Side-chain swaps in an antibody against a GIY-YIG domain protein

The starting design was an antibody Fv modelled against a bacterial GIY-YIG domain-containing protein, with both chains resting on helices and loops of the target. All structures and outcomes here come from computation rather than measurement, and real binding may differ.

Target sequence: MAFYVYIMTNKPRGTLYCGQTDDINRRAWEHRNRLIKGFTYKYNCQMLVWYAGFDTREAAIDRERQIKNWTRAWKIDLVEKTNPEWRDLATALI

Starting design: VH: QVQLQQSGPRLVRPSQTLSLTCAISGDSVSNRRYEWSWIRQSPSRGLEWLGRTLRYSRWKNYYAVSVKSRITVNPDTSRNQFTLQLNSVTPEDTALYYCAREYVDDDTIGTFDYWGQGTLVTVSS VL: QSALTQPASVSGSPGQSITISCTGTSSDIGGYGYVSWYQQHPDKAPKVLLYDVSKRPSGVSSRFSGSKSGNTASLTISGLQAEDQADYHCSSEDSNGEVVFGGGTKLTVL

Here is the predicted structure of the unmutated complex.
Amino acid sequence: MAFYVYIMTNKPRGTLYCGQTDDINRRAWEHRNRLIKGFTYKYNCQMLVWYAGFDTREAAIDRERQIKNWTRAWKIDLVEKTNPEWRDLATALI
Amino acid sequence: QVQLQQSGPRLVRPSQTLSLTCAISGDSVSNRRYEWSWIRQSPSRGLEWLGRTLRYSRWKNYYAVSVKSRITVNPDTSRNQFTLQLNSVTPEDTALYYCAREYVDDDTIGTFDYWGQGTLVTVSS
Amino acid sequence: QSALTQPASVSGSPGQSITISCTGTSSDIGGYGYVSWYQQHPDKAPKVLLYDVSKRPSGVSSRFSGSKSGNTASLTISGLQAEDQADYHCSSEDSNGEVVFGGGTKLTVL
């Protein structure tokens, strides 16, 4: 899987940012270290709480667009389905 | 127009359960864009958030640590209302109790945009 | 419980501007930037004036403005009017997901 869609947050059920990347390890590290200005910087979203891999960029972009259009409740449901404790998943990335 | 109308007893004995109801008109308690909270106010502690109920794929509740062991907030979709139950009350639970609607943004935390009229509950023997 | 710190009282004359401070910690205002302000007249429920630091709901006068620097948020009321005499409360959300309020500030318009 070469493409990823992910959700960053600042705390459990906090501010949610959905993004897309082809390098999830680097992108999570960049957000954690506040190296990307914008929405995640403004709200201090440093925790990776959800991600999914895709074989094509088109599939990842379609999923990202879908999630970005969701209500907050739907985004929280998505995270809690696989990560009910809101753990920082970046600590397990290699 | 959204209105939150409160009801419930105004006098409760120590060790009993405080129960209040918030009836909603002009909106639905199951509307996923909103969250429904209880907040109380006393001279010694000011405004104090107690807990919330909200609808995701299922109903979820979140409570303040200070009351988590004693509190329940229940939605009732058939009556379009939500209730507060606070068990084992003491005189320190004497306060003006409000229900409130929290409007939430798609990505971030919202604010309490509608409040009930308030119910002064006295806990006394 | 972590409370936000507000001055107990402030005063101003009609037409003047005043500012009310709300100081928290890196675990609430400083860390996440969630700030709301509520106005409360005697025997009335609180009414939201500002949220997300500086956003005004529809129907709230532009005389009310908000800002934040570090752990401290500020509500500024310009062109004071007698009707502004009320209690003002700030709120935030902390790292545990709890809503936290300031102690409140009584504004007197002289």
């Amino acid at each position: 899987m070469a493409f990823y869609v992910y959700i960053m947050t600042n705390k459990p059920r906090g501010t949610l940012y959905c993004g897309q990347t082809d390098d999830i390890n680097r992108r999570a590290w960049e957000h954690r270290n506040r190296l990307i200005k914008g929405f995640t910087y403004k709200y201090n979203c440093q925790m990776l709480v959800w991600y999914a891999g895709f074989d094509t960029r088109e599939a990842a972009i379609d999923r990202e667009r879908q999630i970005k259009n969701w209500t907050r409740a739907w985004k929280i449901d998505l995270v809690e389905k696989t990560n009910p404790e809101w753990r920082d998943l970046a600590t397990a990335l290699i | 127009q959204v209105q939150l109308q409160q009801s419930g007893p105004r006098l409760v004995r120590p060790s009993q359960t405080l129960s209040l109801t918030c009836a909603i008109s002009g909106d639905s308690v199951s509307n996923r864009r909103y969250e429904w909270s209880w907040i109380r106010q006393s001279p010694s502690r000011g405004l104090e958030w107690l807990g919330r109920t909200l609808r995701y794929s299922r109903w979820k509740n979140y409570y303040a640590v200070s009351v988590k062991s004693r509190i329940t907030v229940n939605p009732d979709t058939s009556r379009n209302q939500f209730t507060l139950q606070l068990n084992s009350v003491t005189p320190e639970d004497t306060a003006l109790y409000y229900c409130a609607r929290e409007y939430v943004d798609d990505d971030t935390i919202g604010t309490f945009d509608y409040w009930g009229q308030g119910t002064l509950v006295t806990v006394s023997s | 419980q972590s409370a936000l710190t507000q001055p107990a009282s402030v005063s101003g004359s009609p037409g003047q501007s005043i500012t009310i401070s709300c100081t928290g910690t890196s675990s609430d205002i400083g860390g996440y930037g969630y700030v709301s302000w509520y106005q409360q007249h005697p025997d009335k429920a609180p009414k939201v004036l500002l949220y997300d630091v500086s956003k005004r709901p529809s129907g709230v006068s532009s005389r009310f403005s908000g800002s934040k620097s570090g752990n401290t948020a500020s509500l500024t009321i310009s062109g004071l009017q007698a009707e502004d005499q009320a209690d003002y409360h700030c709120s935030s959300e902390d790292s545990n997901g709890e809503v936290v309020f300031g102690g409140g500030t009584k504004l007197t318009v002289l």

Binder residues carry H: or L: for the heavy or light chain, target residues have no prefix, and numbering is sequential along each chain. CDR-H1 and CDR-H2 lay along the target helix spanning Ala73 to Glu80. CDR-H3 reached Thr15, Leu16, Arg72 and Lys75, while the light chain met Asn10, Lys11, Thr15, Tyr43 and Asn44. Each trial was compared with the baseline, the best design up to that point.

Trial 1 swapped H:Ser57 to Arg and H:Ile109 to Asp, and predicted affinity fell sharply. The serine backbone had hydrogen-bonded to Asp77, while the isoleucine had grazed Arg13, Gly14 and Arg72. The variant could not be placed reliably on the target, and neither swap could be singled out.

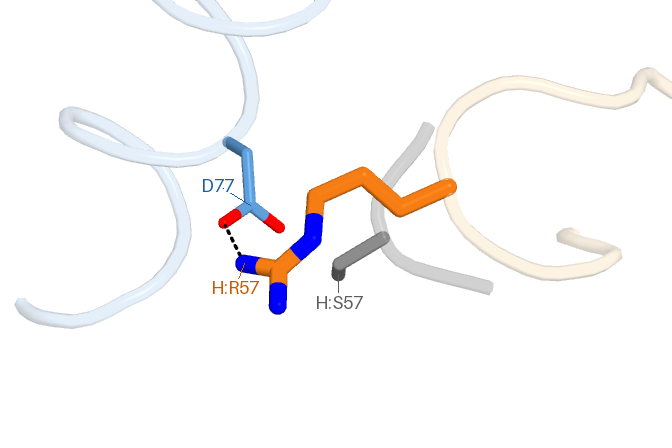
H:Ser57 to Arg beside Asp77, with the old side chain gray, the new one orange and target residues blue. In every panel, a dashed line is a polar contact in that particular model; a bond that most other predictions lack is treated as absent in the text.

In trial 2, H:Val104 to Ser left predicted affinity about the same. This CDR-H3 valine had rested against Arg72, which the smaller, polar serine hardly reached. That packing seemed to contribute little, and the baseline stayed as it was.

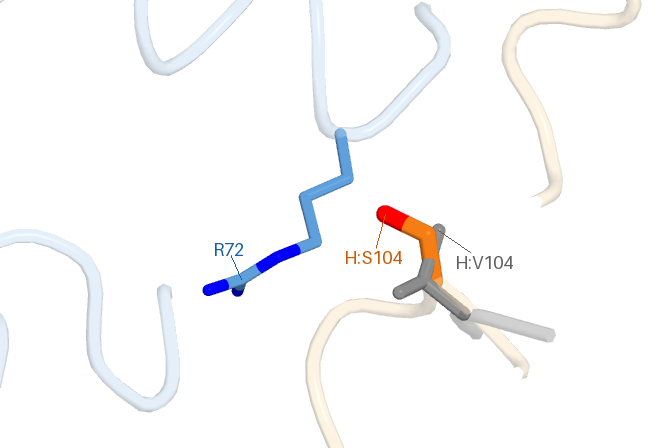
H:Val104 to Ser beside target Arg72.

Trial 3 combined H:Lys60 to Arg with L:Asp94 to Asn, and predicted affinity rose. The CDR-H2 arginine kept the salt bridge to Glu80, and the CDR-L3 asparagine, like the aspartate, only brushed Lys11. Elsewhere, L:Tyr34 lost its packing against Lys11. These contacts did not explain the gain or assign it to either swap. Both entered the baseline.

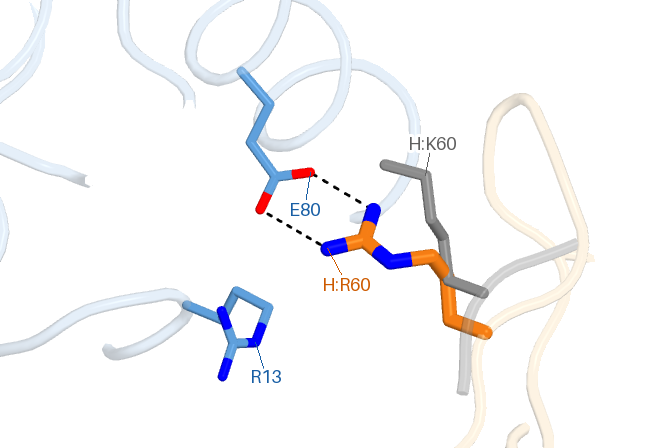
H:Lys60 to Arg with target Arg13 and Glu80.

Trial 4, H:Tyr56 to Thr with H:Thr108 to Ile, made little difference to predicted affinity. In CDR-H2, threonine kept contact with Ala73 but traded Ile76 for packing and a hydrogen bond with Asp77. In CDR-H3, isoleucine gave up a hydrogen bond to Thr15 and settled against the rings of Phe39 and Tyr43. H:Arg32 also lost a salt bridge to Asp77. Gains and losses may have cancelled, and neither swap was kept.

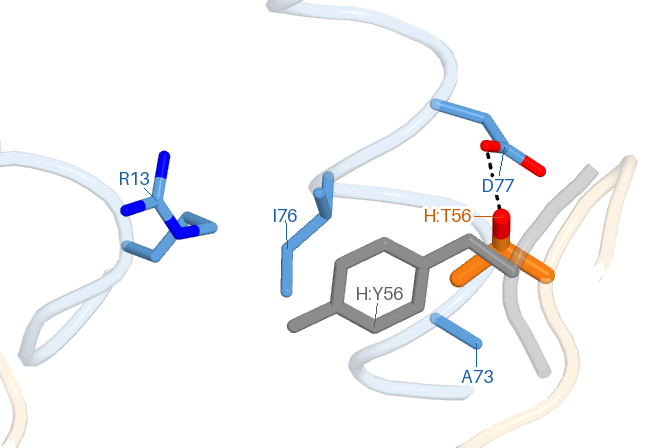
H:Tyr56 to Thr with target Arg13, Ala73, Ile76 and Asp77.

L:Asp52 to Phe, in trial 5, was computed to be unfavorable. This CDR-L2 position still leaned on Tyr43 but no longer hydrogen-bonded to it, and the backbone bond from L:Gly31 to Asn44 disappeared. Tyr43 probably suited a polar partner better than a bare ring.

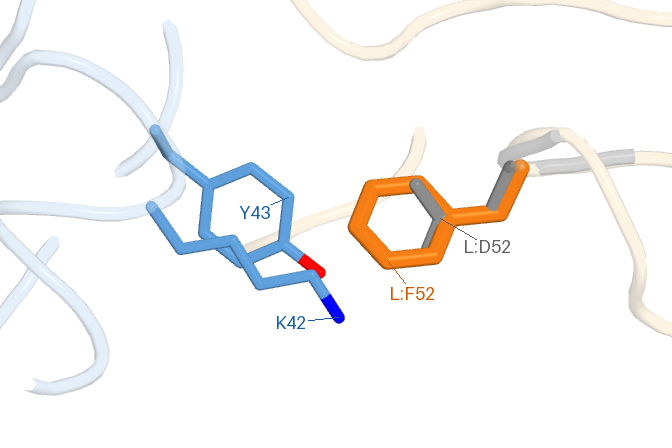
L:Asp52 to Phe with target Lys42 and Tyr43.

Trial 6 paired H:Ile109 to Glu with L:Gly31 to Phe, and predicted affinity was much lower. The isoleucine had skimmed Arg72, and the CDR-L1 glycine had bonded to Asn44 through its backbone. No dependable complex emerged. Both acids tried at H:109 accompanied large losses despite the nearby positive charge, but neither was tested alone.

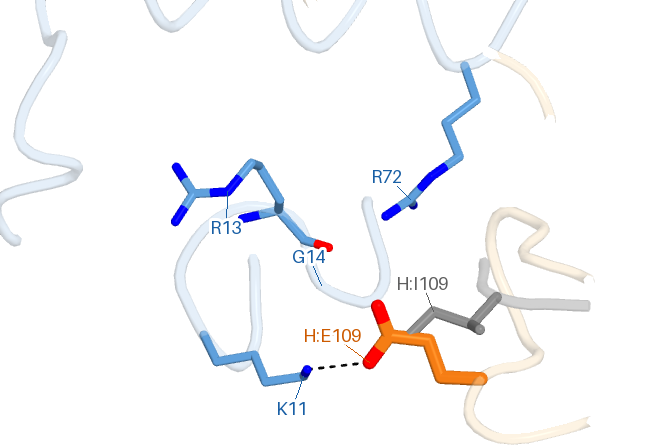
H:Ile109 to Glu with target Lys11, Arg13, Gly14 and Arg72.

In trial 7, H:Arg32 to Lys with L:Tyr32 to Gly was strongly disfavored by the calculation. The CDR-H1 arginine had lain against Ala73 and Trp74 and paired with Asp77, while the CDR-L1 tyrosine had covered Asn10 and Lys11. The new arrangement was uncertain. Removing the ring was a plausible cost, though the lysine may have contributed.

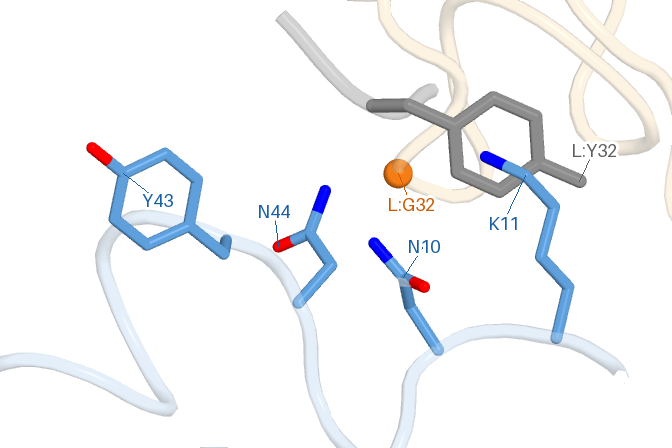
L:Tyr32 to Gly with target Asn10, Lys11, Tyr43 and Asn44.

Trial 8 changed L:Asn94 to Arg, and predicted affinity decreased. Both residues made only marginal contact with Lys11, so the contacts offered no clear cause. A positive charge near that lysine may have been unwelcome.

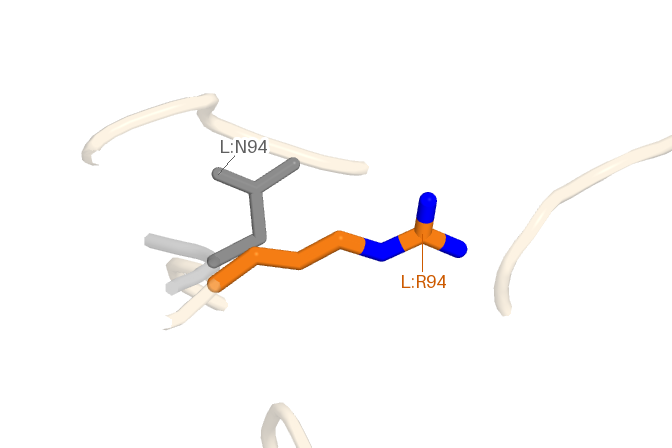
L:Asn94 to Arg, with no target residue close enough to be drawn.

With L:Gly97 to Leu in trial 9, predicted affinity fell steeply. The CDR-L3 glycine had sat at the edge of Lys11, and the variant had no trustworthy placement. A branched, nonpolar side chain may have fitted poorly beside this charged target loop.

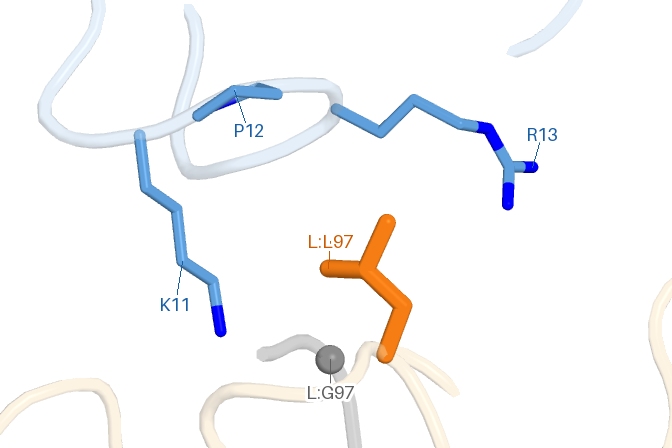
L:Gly97 to Leu with target Lys11, Pro12 and Arg13.

Trial 10 made two CDR-L1 swaps, L:Gly31 to Leu and L:Tyr34 to Ser, and predicted affinity was lower. Leucine lost the backbone bond to Asn44. The tyrosine had hydrogen-bonded to Asn10 and Thr15, whereas serine, presumably too short, held no lasting contact. New backbone bonds from L:Glu93 and L:Asn94 to Lys11 apparently did not compensate.

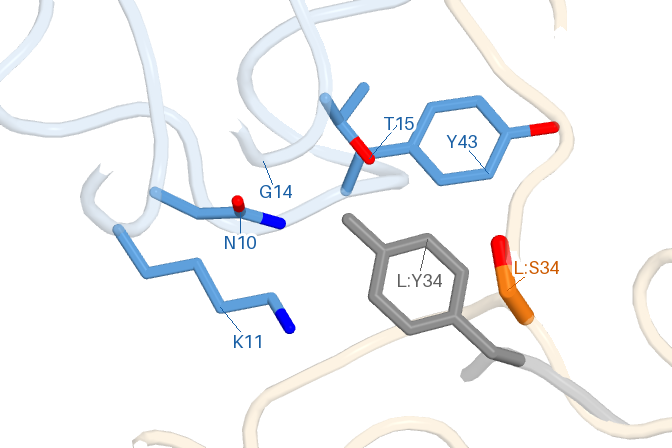
L:Tyr34 to Ser with target Asn10, Lys11, Gly14, Thr15 and Tyr43.

L:Tyr32 to Val, in trial 11, was computed to be highly unfavorable. With the ring that had covered Asn10 and Lys11 gone, the complex could not be modelled with confidence. This single swap suggested that a small hydrophobic group was no substitute.

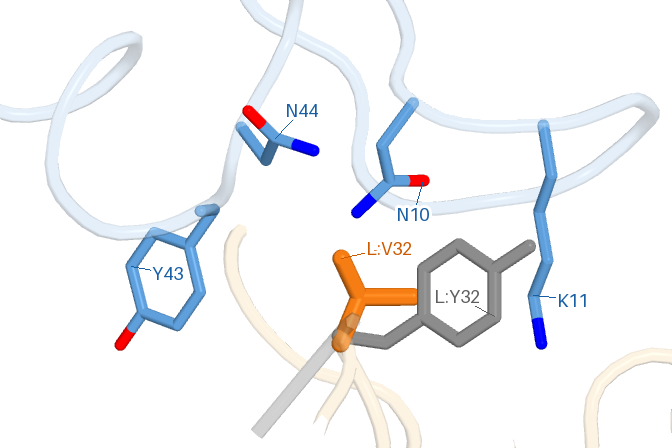
L:Tyr32 to Val with target Asn10, Lys11, Tyr43 and Asn44.

Trial 12 tried L:Tyr32 to Phe, and predicted affinity was essentially unchanged. Phenylalanine lay against Asn10 and Lys11 as tyrosine had. Taken with the glycine and valine variants, this implied that the ring mattered and its hydroxyl was dispensable. The baseline retained tyrosine.

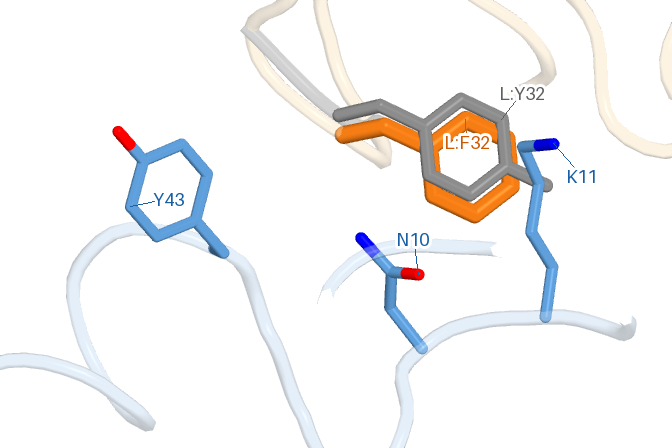
L:Tyr32 to Phe with target Asn10, Lys11 and Tyr43.

In trial 13, H:Asp105 to Asn brought a large decrease in predicted affinity. This CDR-H3 aspartate had only glancing contact with Arg72, too little to explain the result, and the variant found no reliable position. Since the two side chains are similar in shape, the charge may have supported the loop or complemented the basic surface nearby.

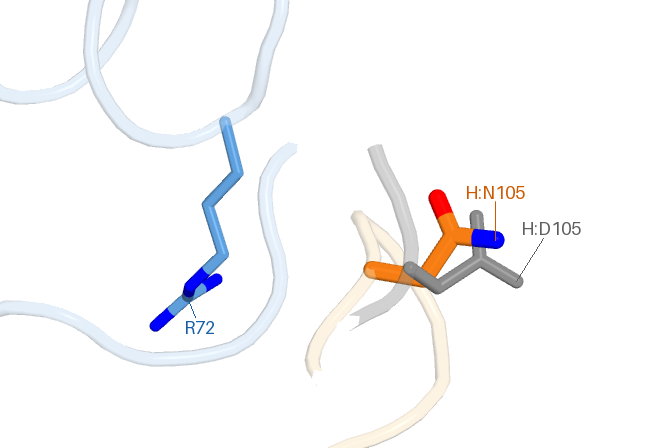
H:Asp105 to Asn beside target Arg72.

Trial 14 swapped L:Gly97 to Asn, and predicted affinity increased. Where glycine had scarcely met Lys11, asparagine hydrogen-bonded to it and to the backbone of Pro12. L:Tyr34 also regained its packing on Lys11. Asparagine is close to leucine in size, so its polar amide probably accounted for their different outcomes. The swap joined the baseline.

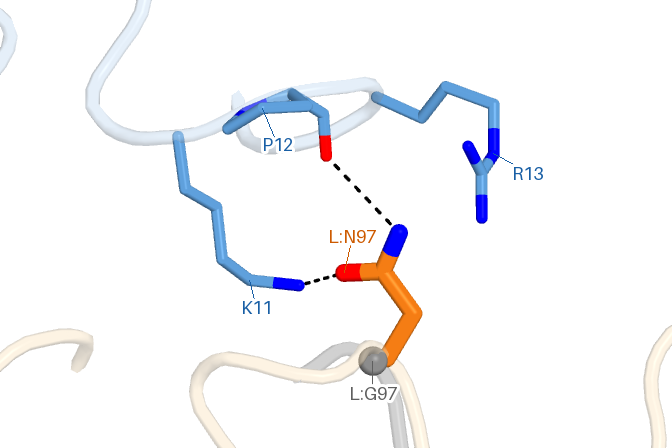
L:Gly97 to Asn with target Lys11, Pro12 and Arg13.

Trial 15 combined H:Arg33 to Tyr with H:Arg60 to Tyr, and predicted affinity was far lower. In CDR-H1, H:33 kept its contact with Thr71. At H:60, tyrosine leaned on Arg13 and replaced the Glu80 salt bridge with a hydrogen bond, while H:Arg32 lost its bridge to Asp77. Reduced charge pairing along the helix was a likely cost, although the swaps were not separated.

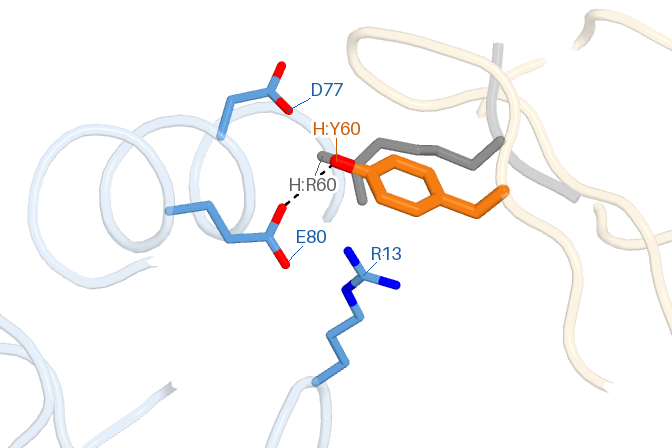
H:Arg60 to Tyr with target Arg13, Asp77 and Glu80.

Trial 16 repeated H:Val104 to Ser, which was now favored by the calculation and carried forward. Serine again gave up most contact with Arg72. This time H:Asp106 gained a salt bridge to Arg72, packing against Thr15 and a hydrogen bond to the Leu16 backbone, while H:Asp107 came away from Phe39. The smaller residue may have let CDR-H3 settle differently. A swap that was neutral in trial 2 thus fared better once other positions had changed.

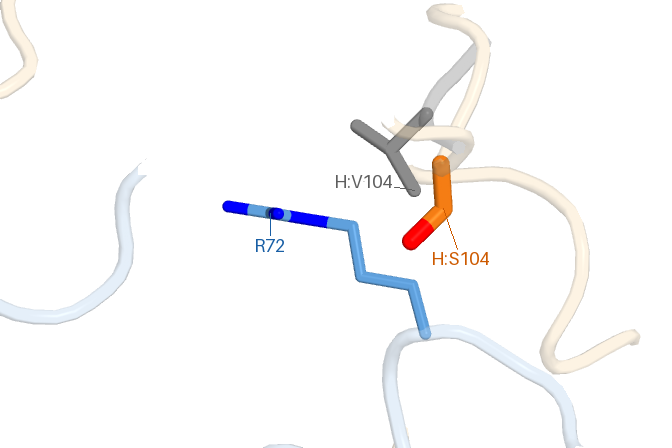
H:Val104 to Ser beside target Arg72.

In trial 17, H:Tyr56 to Thr with H:Ser104 to Gln lowered predicted affinity. Threonine again exchanged Ile76 packing for a hydrogen bond to Asp77, and glutamine only skirted Arg72. H:Asp106 lost its hold on Thr15 and Leu16, although H:Asp107 gained contact with Phe39 and Tyr43. The longer glutamine may have disturbed the loop, but its effect was not isolated.

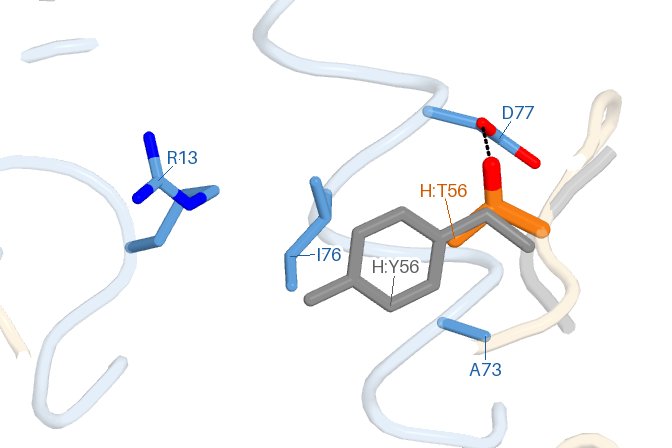
H:Tyr56 to Thr with target Arg13, Ala73, Ile76 and Asp77.

Trial 18 changed H:Arg32 to Leu and H:Asp106 to Trp, and predicted affinity fell greatly. Leucine kept contact with Trp74 but lost Ala73. Tryptophan spread across Leu16, Tyr17, Lys68 and Lys75, giving up the salt bridges to Arg72 and Lys75 and the bond to the Leu16 backbone. Broader packing probably could not replace those polar links, though either swap could have contributed.

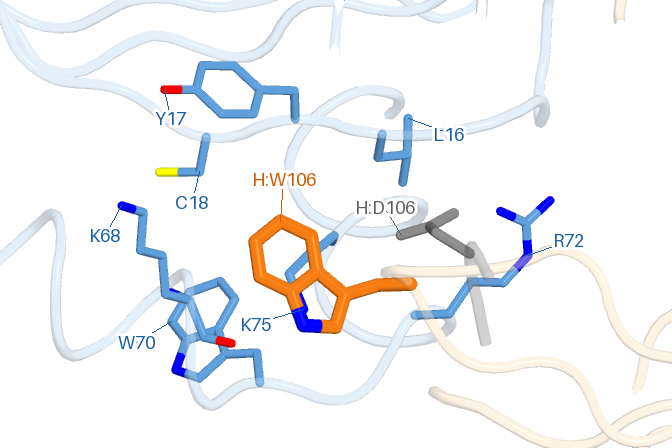
H:Asp106 to Trp with target residues including Leu16, Tyr17, Lys68, Arg72 and Lys75.

The best design overall was the variant from trial 16, with far higher predicted affinity than the start. It carried H:Lys60 to Arg, H:Val104 to Ser, L:Asp94 to Asn and L:Gly97 to Asn, and its interface was modelled with confidence.

Final design: VH: QVQLQQSGPRLVRPSQTLSLTCAISGDSVSNRRYEWSWIRQSPSRGLEWLGRTLRYSRWRNYYAVSVKSRITVNPDTSRNQFTLQLNSVTPEDTALYYCAREYSDDDTIGTFDYWGQGTLVTVSS VL: QSALTQPASVSGSPGQSITISCTGTSSDIGGYGYVSWYQQHPDKAPKVLLYDVSKRPSGVSSRFSGSKSGNTASLTISGLQAEDQADYHCSSENSNNEVVFGGGTKLTVL

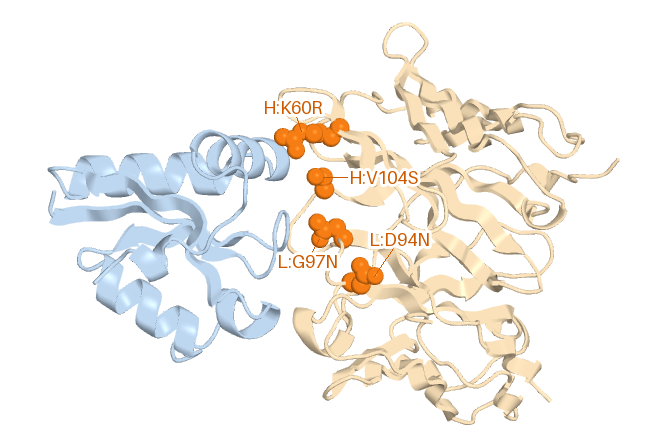
The final complex, with the target pale blue, the binder pale orange and side chains that differ from the start as orange spheres.

On the heavy chain, the predictions favored matching the target's charges: H:Arg60 against Asp77 and Glu80, and H:Asp106 against Arg72 and Lys75, with a small serine at H:104 in the final setting. H:Arg32 and H:Tyr56 supplied packing around Ala73. On the light chain, they favored an aromatic ring at L:32 over Asn10 and Lys11, surrounded by polar partners: L:Tyr34 for Asn10 and Thr15, L:Asp52 for Lys42 and Tyr43, L:Glu93 for Lys11, and L:Asn97 for Lys11 and the Pro12 backbone.

The calculations argued against neutralizing H:Asp105, removing the ring at L:32, or placing phenylalanine at L:52, arginine at L:94 or leucine at L:97. With less certainty, because the swaps came in pairs, they also disfavored acids at H:109 and aromatic replacements for the salt-bridging residues at H:60 and H:106.